The target is a bacterial Hpt domain-containing protein.

Target sequence: MDLKELGENLGLELDEFVEIVKLFVSTADSDIEKIKNAIWKKDAESASEAAHSLKGSAGNLGFMEMSDIALNAEKNASDNNLTGFEDVTKILTEKLNEVKSLLQKL

Starting nanobody, numbered sequentially rather than by an antibody scheme: QVQLQESGGGLVQPGGSLRLSCAASGSISDYTAIGWYRQVPGKERELVATITTDNDASFADSARGRFTISRGNAKNTVYLQMNNLKPEDTAVYYCWSFNLGGPARRTWGQGTQVTVSS

Predicted complex (target, then binder):
């Protein structure tokens, strides 16, 4: 994963893209927490909405692995199926930590 | 769509201060970044500062320590407080925004002139 290359695909210099990625990290943390809360409350609608938001933001920046995971989560939640979502949130958190690590190396 | 309107530019002496305002309207959400660029005529634009909806702020090296960025009540207004101004801070200052939930494009304001005369 190369933040400079991802930013260039959006017409952004690296310093500009880094600021957008910081926003993404903050909103992705929030979306993952919303999914965790939805699991606890058995609220599939809230899980689907948070997954939809994470899918969109990750996809717009080119974090396609996270976007694809979030898409599948959105679909399952829209069918009122939260089976395996604890594992989904763990995987999403691991992917987000990889992005955070890239920011720290700058 | 987000619409941006800057104000607060003007003429100041070196060492002086100005406070720029950016009024944002339209679709502002937790997925929106707002910030400031500046452009000296004949040079490329320079990112000055950014603030997120949860008030995380970042600054270019040239601005660090002298400028602060903040959000107003209702989070639709962003301020750039510029202190200890120097002639090299003379530029047109543009508010800009980016929305993670929409098309990956920046939105720009009209710009406000800041002039620091020696």
């Amino acid at each position: 994963m190369d933040l400079k290359e991802l930013g260039e695909n959006l017409g952004l210099e690296l310093d500009e893209f880094v600021e957008i990625v910081k926003l993404f990290v903050s909103t992705a943390d929030s979306d993952i927490e919303k999914i965790k809360n939805a699991i606890w409350k058995k609220d599939a609608e809230s899980a689907s909405e948070a997954a939809h938001s994470l899918k969109g933001s990750a996809g717009n920046l080119g974090f396609m692995e996270m976007s694809d995971i979030a898409l599948n989560a959105e679909k399952n939640a829209s069918d009122n199926n939260l089976t395996g979502f604890e594992d989904v949130t763990k995987i999403l958190t691991e992917k987000l930590n990889e992005v955070k690590s890239l920011l720290q190396k700058l | 769509q987000v619409q941006l309107q800057e104000s607060g530019g003007g003429l100041v002496q070196p060492g002086g201060s100005l406070r720029l305002s950016c009024a944002a309207s339209g679709s502002i959400s937790d997925y929106t970044a707002i910030g400031w660029y500046r452009q000296v005529p004949g040079k490329e634009r320079e990112l000055v500062a950014t603030i997120t909806t949860d008030n995380d702020a970042s600054f270019a090296d040239s601005a660090r320590g002298r400028f602060t960025i903040s959000r107003g009540n209702a989070k639709n207004t962003v301020y750039l407080q510029m202190n200890n101004l120097k002639p090299e801070d003379t530029a047109v200052y543009y508010c800009w925004s980016f929305n993670l939930g929409g098309p990956a494009r920046r939105t720009w304001g009209q710009g406000t002139q800041v002039t620091v005369s020696s």

All structures and binding effects described here are computed predictions, and none has been measured in a laboratory.

## Design 1: F98Y

The predicted grip of the F98Y variant on the target loosens relative to the starting design. Phe98, in the binder's CDR3, rests against target Ile20 and Leu61. Tyrosine keeps both contacts and adds target Leu12, but it brings a hydroxyl into greasy surroundings. Burying that polar group without a partner probably costs more than the extra contact returns. The starting design remains the current lead.

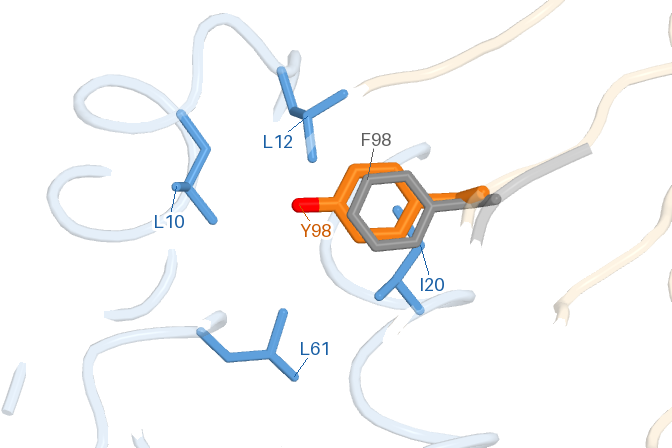
F98Y beside target Leu10, Leu12, Ile20 and Leu61, with the old side chain gray, the new one orange and target residues blue. The close-ups each come from a single predicted structure, whose polar contacts are dashed; the description keeps to bonds found in a majority of the models.

## Design 2: R106T

Now, when it comes to R106T, predicted binding gets worse. Arg106, in the binder's CDR3, lies against target Leu12 and forms a salt bridge with target Glu16. Threonine is short and uncharged, so it loses the bridge and only grazes Leu12. A new contact between binder Leu47 and target Glu19 apparently cannot compensate, and we keep arginine.

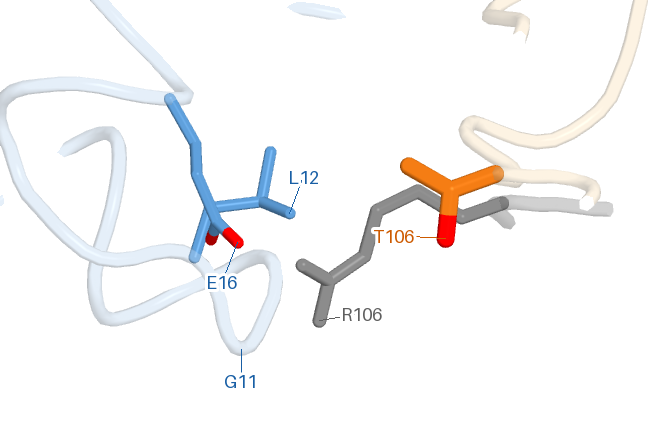
R106T with target Gly11, Leu12 and Glu16.

## Design 3: L100Y

I'd call L100Y a heavy loser for predicted binding. The binder's CDR3 Leu100 nestles among target Leu23, Phe24, Ser57 and Leu61, while its backbone hydrogen-bonds to target Asn60. With tyrosine, no reliable binding pose emerges, so we have no new contacts to read. A long, rigid ring with a polar tip plausibly overfills this mostly hydrophobic site. Leucine stays.

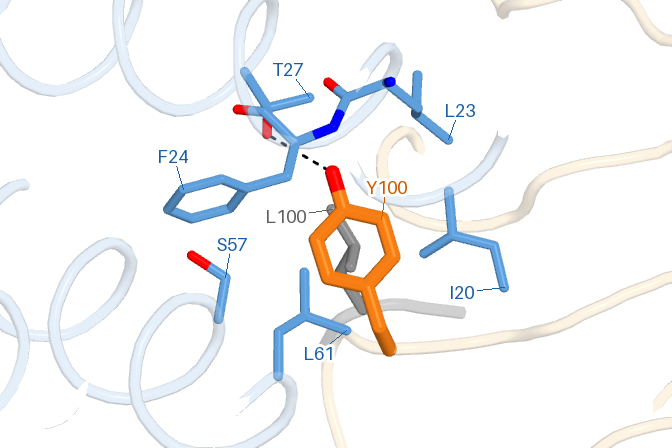
L100Y among target Ile20, Leu23, Phe24, Thr27, Ser57 and Leu61.

## Design 4: G101A

Following G101A, the complex shows essentially unchanged predicted binding. Gly101, in the binder's CDR3, only brushes target Asn60, and alanine does the same. The loop seems to tolerate a methyl group here without gaining anything from it, so the swap is not kept.

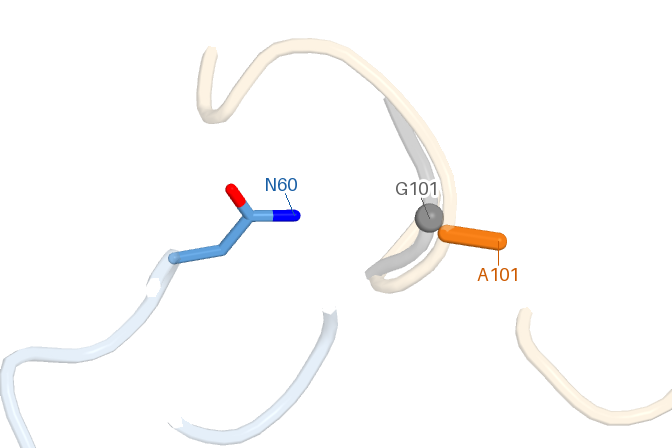
G101A next to target Asn60.

## Design 5: A33L

With A33L in place, binding is predicted to be stronger than for the current lead. Ala33, in the binder's CDR1, scarcely reaches target Leu23. Leucine extends to target Glu19 and Ile20, probably filling space that a methyl group leaves empty.

Other contacts shift too. Binder Trp96 now touches and hydrogen-bonds to target Glu16. On the debit side, binder Asp54 loses its hydrogen bond to target Ser26, and binder Glu44 comes near the like-charged target Glu13. The balance is favorable, and this design becomes the current lead.

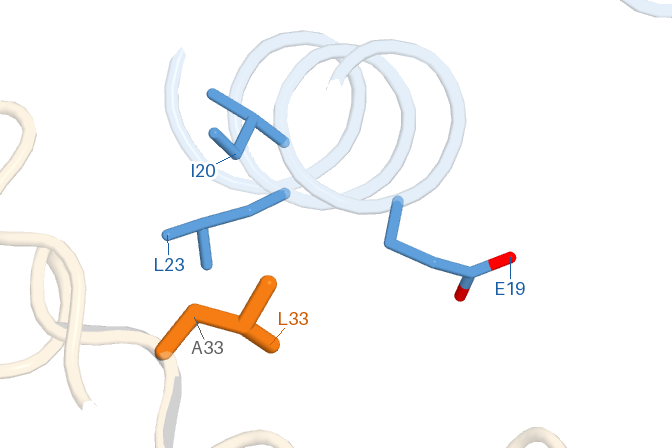
A33L with target Glu19, Ile20 and Leu23.

## Design 6: A104Q

Modelled engagement of the target by the A104Q variant stays about the same. In the current lead, the binder's CDR3 Ala104 touches target Asn60. Glutamine finds no lasting partner, while binder Phe98 picks up target Leu61. Either the alanine contact is worth little or the two changes offset each other. Alanine is retained.

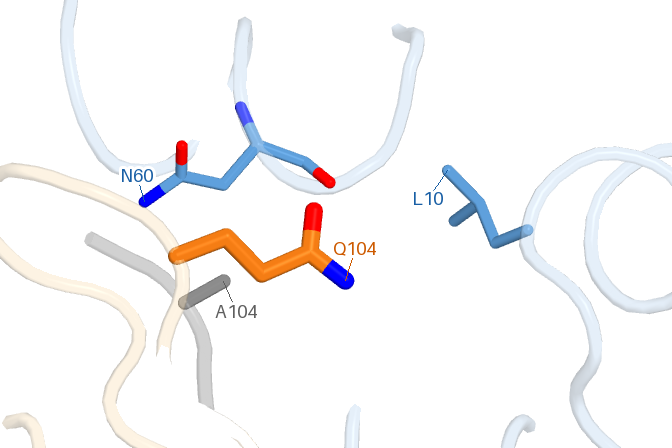
A104Q with target Leu10 and Asn60.

## Design 7: T53S

The computed grip of the T53S variant neither tightens nor loosens. Position 53 lies in the binder's CDR2, but neither threonine nor serine holds a contact with the target. Binder Phe98 gains target Leu12, to no evident benefit. Notice that belonging to a CDR does not put a residue in the interface. The current lead stands.

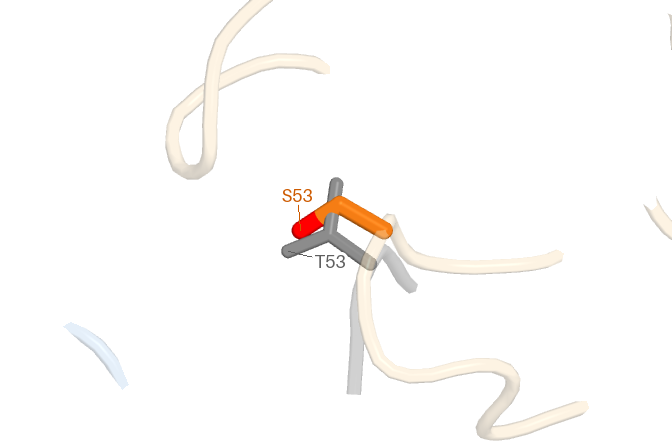
T53S, with no target residue near enough to be drawn.

## Design 8: R105G

Now, with R105G, predicted binding stays about where it was. Neither arginine nor glycine at this position in the binder's CDR3 makes a sustained target contact. Elsewhere, binder Thr52 gains target Leu23 and binder Phe98 gains target Leu61, while binder Trp96 and Ala104 let go of target Glu16 and Asn60, respectively. This positive charge appears dispensable, but removing it brings no advantage, so we leave it.

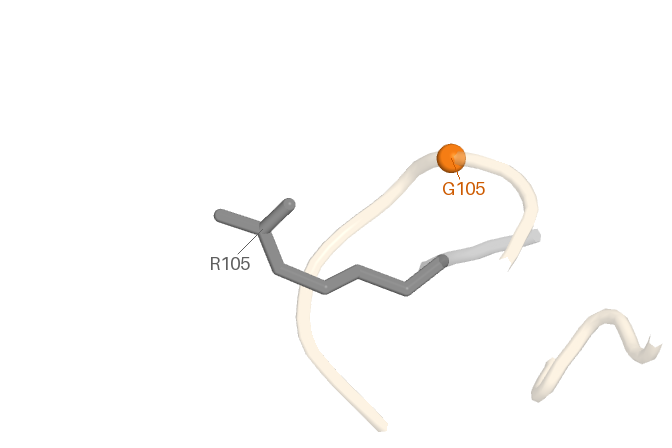
R105G, with no target residue within drawing range.

## Design 9: F98K

I'd call F98K a major loser for predicted binding. In the current lead, the binder's Phe98 sits against target Ile20, and the lysine variant cannot be docked with confidence. The likely trouble is that a broad nonpolar ring gives way to a thin chain whose charged end is costly to take out of water. The swap is dropped.

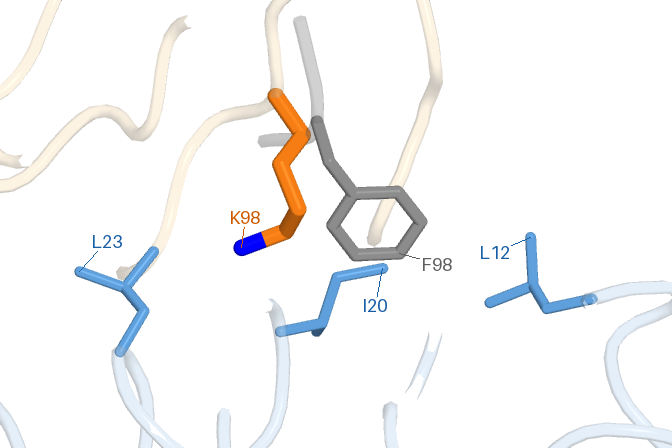
The F98K variant overlaid on the earlier design's pose, with target Leu12, Ile20 and Leu23.

## Design 10: F98M

Following F98M, the modelled complex shows impaired binding. Methionine keeps the contact that binder Phe98 makes with target Ile20 and adds target Leu12 and Glu16. Binder Leu100 also gains Ile20, but binder Trp96 loses its hold on both Glu16 and Ile20. A flexible chain may support this hydrophobic cluster less well than a flat ring, even while touching more residues. We keep phenylalanine.

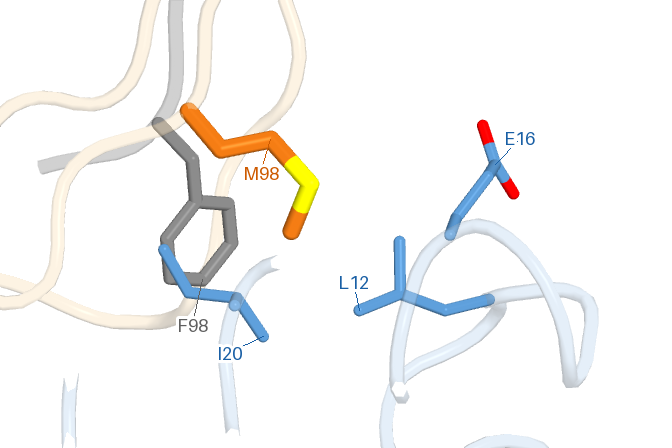
F98M with target Leu12, Glu16 and Ile20.

## Design 11: S58L

With S58L in place, predicted binding is much weaker than for the current lead. Ser58, in the binder's CDR2, hydrogen-bonds to target Glu19, and the leucine variant yields no trustworthy pose. Leucine cannot donate that side-chain bond, and it probably crowds a carboxylate that needs polar company. Serine stays.

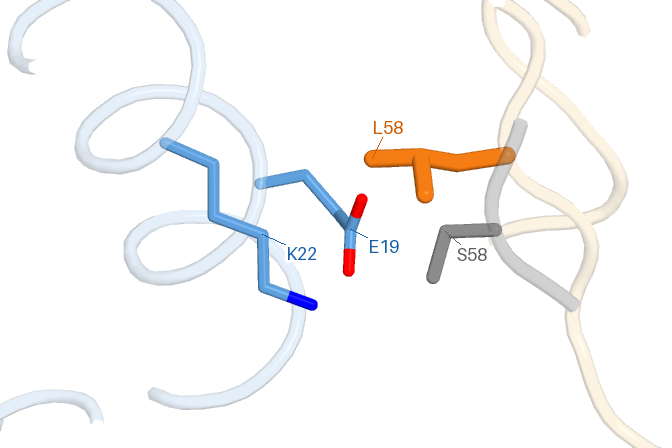
S58L near target Glu19 and Lys22.

## Design 12: G102P

Predicted engagement of the target by the G102P variant wanes sharply. The binder's CDR3 Gly102 makes a backbone hydrogen bond to target Asn60, whereas proline only skims that residue. Proline has no backbone NH and restricts the loop's shape, and either could explain the lost bond. Binder Trp96 and Arg106 also lose contacts with target Glu16, although binder Phe98 gains target Leu12. Glycine is retained.

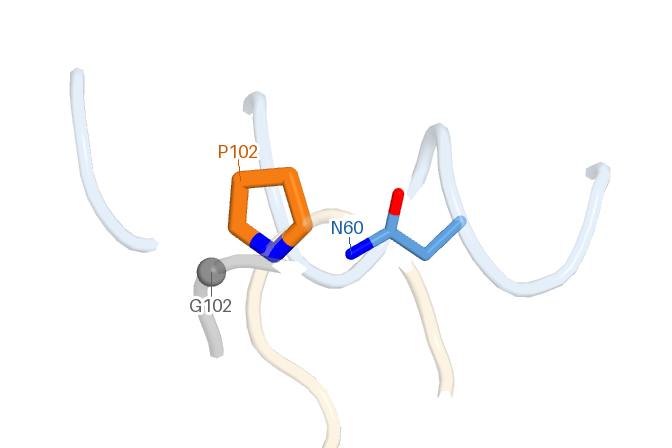
G102P beside target Asn60.

## Design 13: L33M

The L33M variant's grip on the target is predicted to loosen. Like the binder's Leu33, methionine touches target Glu19 and Ile20, and it also reaches target Leu23. Binder Phe98 gains target Leu61, while binder Trp96 and Arg106 lose contacts with target Glu16. These mixed changes do not clearly explain the result, though compact, branched leucine may fill the space better than the more flexible methionine. We stay with Leu33.

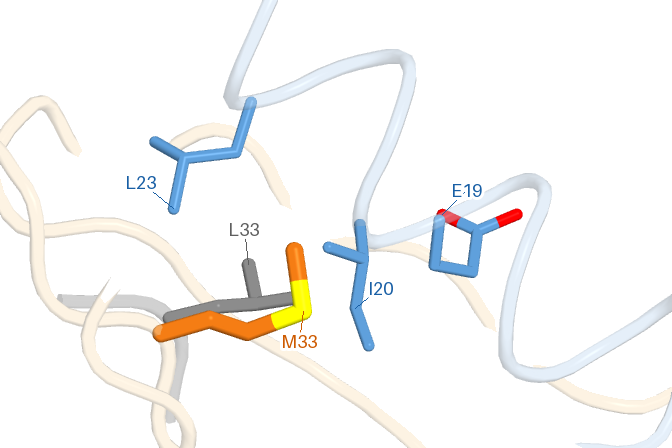
L33M with target Glu19, Ile20 and Leu23.

## Design 14: F98V

Now, when it comes to F98V, predicted binding gets much worse. The binder's ring that rests on target Ile20 is gone, and no dependable pose is found. Valine is hydrophobic but short and branched close to the backbone, so it probably cannot cover the same surface. The current lead is unchanged.

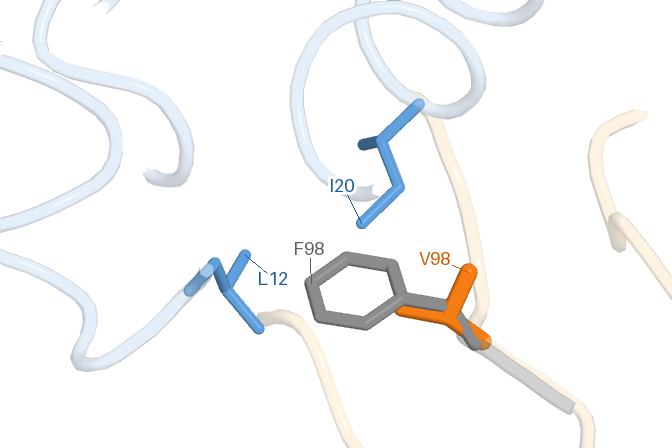
The F98V variant superposed on the earlier design's pose, with target Leu12 and Ile20.

## Design 15: G101R

I'd call G101R a big winner for predicted binding. Where the binder's Gly101 only brushes target Asn60, arginine lies against target Ser53 and hydrogen-bonds to it. Recall that alanine makes no difference here, which suggests that the gain needs reach and a polar tip.

The binder's framework also resettles. Its Arg45 gains a hydrogen bond to the backbone of target Gly11, and both Arg45 and binder Leu47 press against target Glu16. Binder Tyr37, Trp96 and Arg106 each give up a contact with that glutamate, so the benefit may not come from the Ser53 bond alone. This design, carrying A33L and G101R, becomes the current lead.

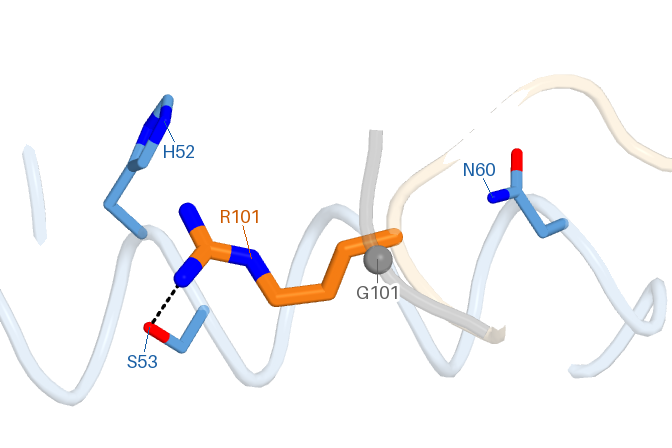
G101R with target His52, Ser53 and Asn60.

## Design 16: A104W

Following A104W, the complex shows poorer predicted binding. The binder's Ala104 touches target Asn60, but tryptophan settles against nothing on the target. Binder Arg106 gains a hydrogen bond to the backbone of target Gly11. Glutamine also loses the Asn60 contact, yet without penalty, so the contacts alone do not explain this result. The bulky ring may disturb the loop, and the swap is not kept.

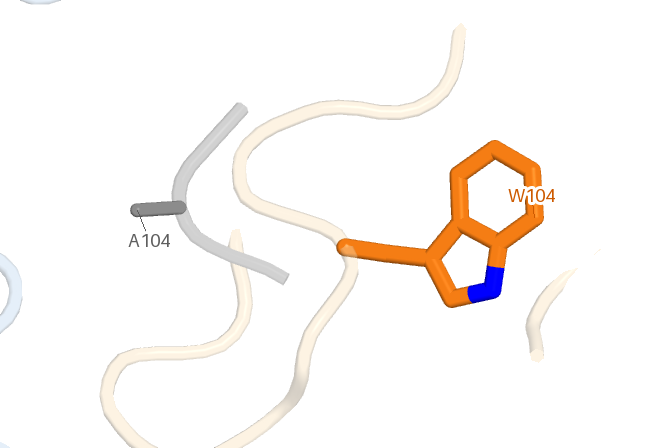
A104W with the old binder laid onto the new pose, and no target residue close enough to show.

## Design 17: F98I

With F98I in place, binding is expected to be far weaker than for the current lead. The binder's Phe98 now spans target Leu12, Ile20 and Leu61, and isoleucine leaves no convincing pose. Like valine, it branches next to the backbone and lacks a flat face. Hydrophobicity alone seems insufficient at this position, and phenylalanine stays.

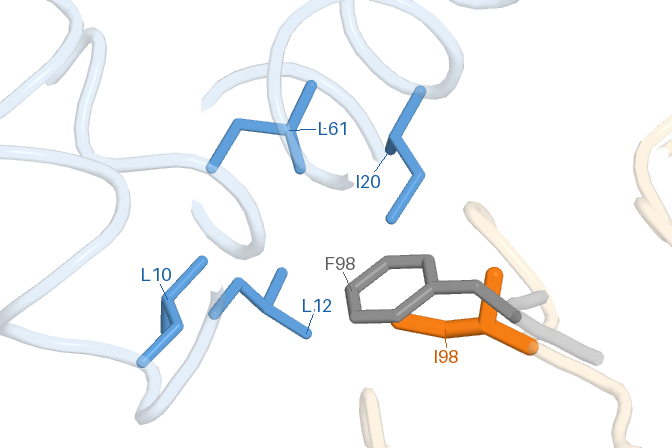
F98I among target Leu10, Leu12, Ile20 and Leu61.

## What the target asks of a binder

The best design overall is design 15, which combines A33L and G101R and is predicted to bind far better than the starting nanobody.

Final sequence: QVQLQESGGGLVQPGGSLRLSCAASGSISDYTLIGWYRQVPGKERELVATITTDNDASFADSARGRFTISRGNAKNTVYLQMNNLKPEDTAVYYCWSFNLRGPARRTWGQGTQVTVSS

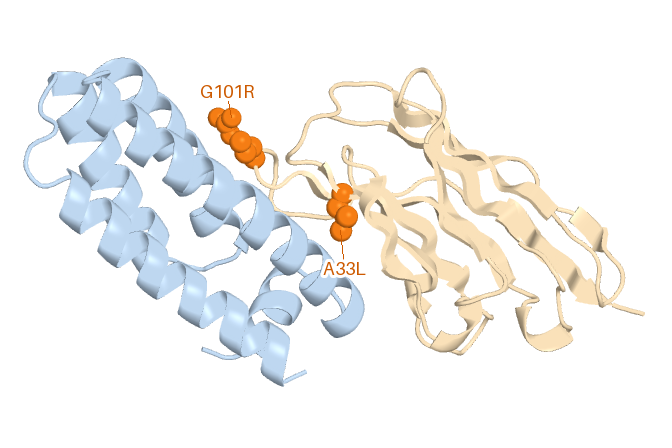
The whole final complex, with the target pale blue, the binder pale orange and the side chains changed by A33L and G101R as orange spheres.

The predictions favor a closely fitted hydrophobic center. On the binder, that means phenylalanine at 98 against target Leu12, Ile20 and Leu61, leucine at 100 against target Leu23, Phe24 and Leu61, and leucine at 33 against target Glu19 and Ile20.

Around this center, they favor polar partners: binder Ser58 for target Glu19, binder Arg101 for target Ser53, and the backbone of binder Leu100 and Gly102 for target Asn60. Binder Arg106 is preferred to threonine, although in the final model it touches only target Leu12 and the salt bridge to target Glu16 comes from binder Arg45. That framework arginine is never varied, and neither is binder Tyr31, which hydrogen-bonds to target Asp31, so their importance is inferred from contacts alone.

Binder positions 53, 104 and 105 offer no predicted gain from the swaps tried. The predictions argue against tyrosine at 98 or 100, charged or aliphatic replacements at 98, methionine at 33, leucine at 58, proline at 102 and tryptophan at 104. Above all, they favor matching shape and polarity to each site over simply touching more of the target.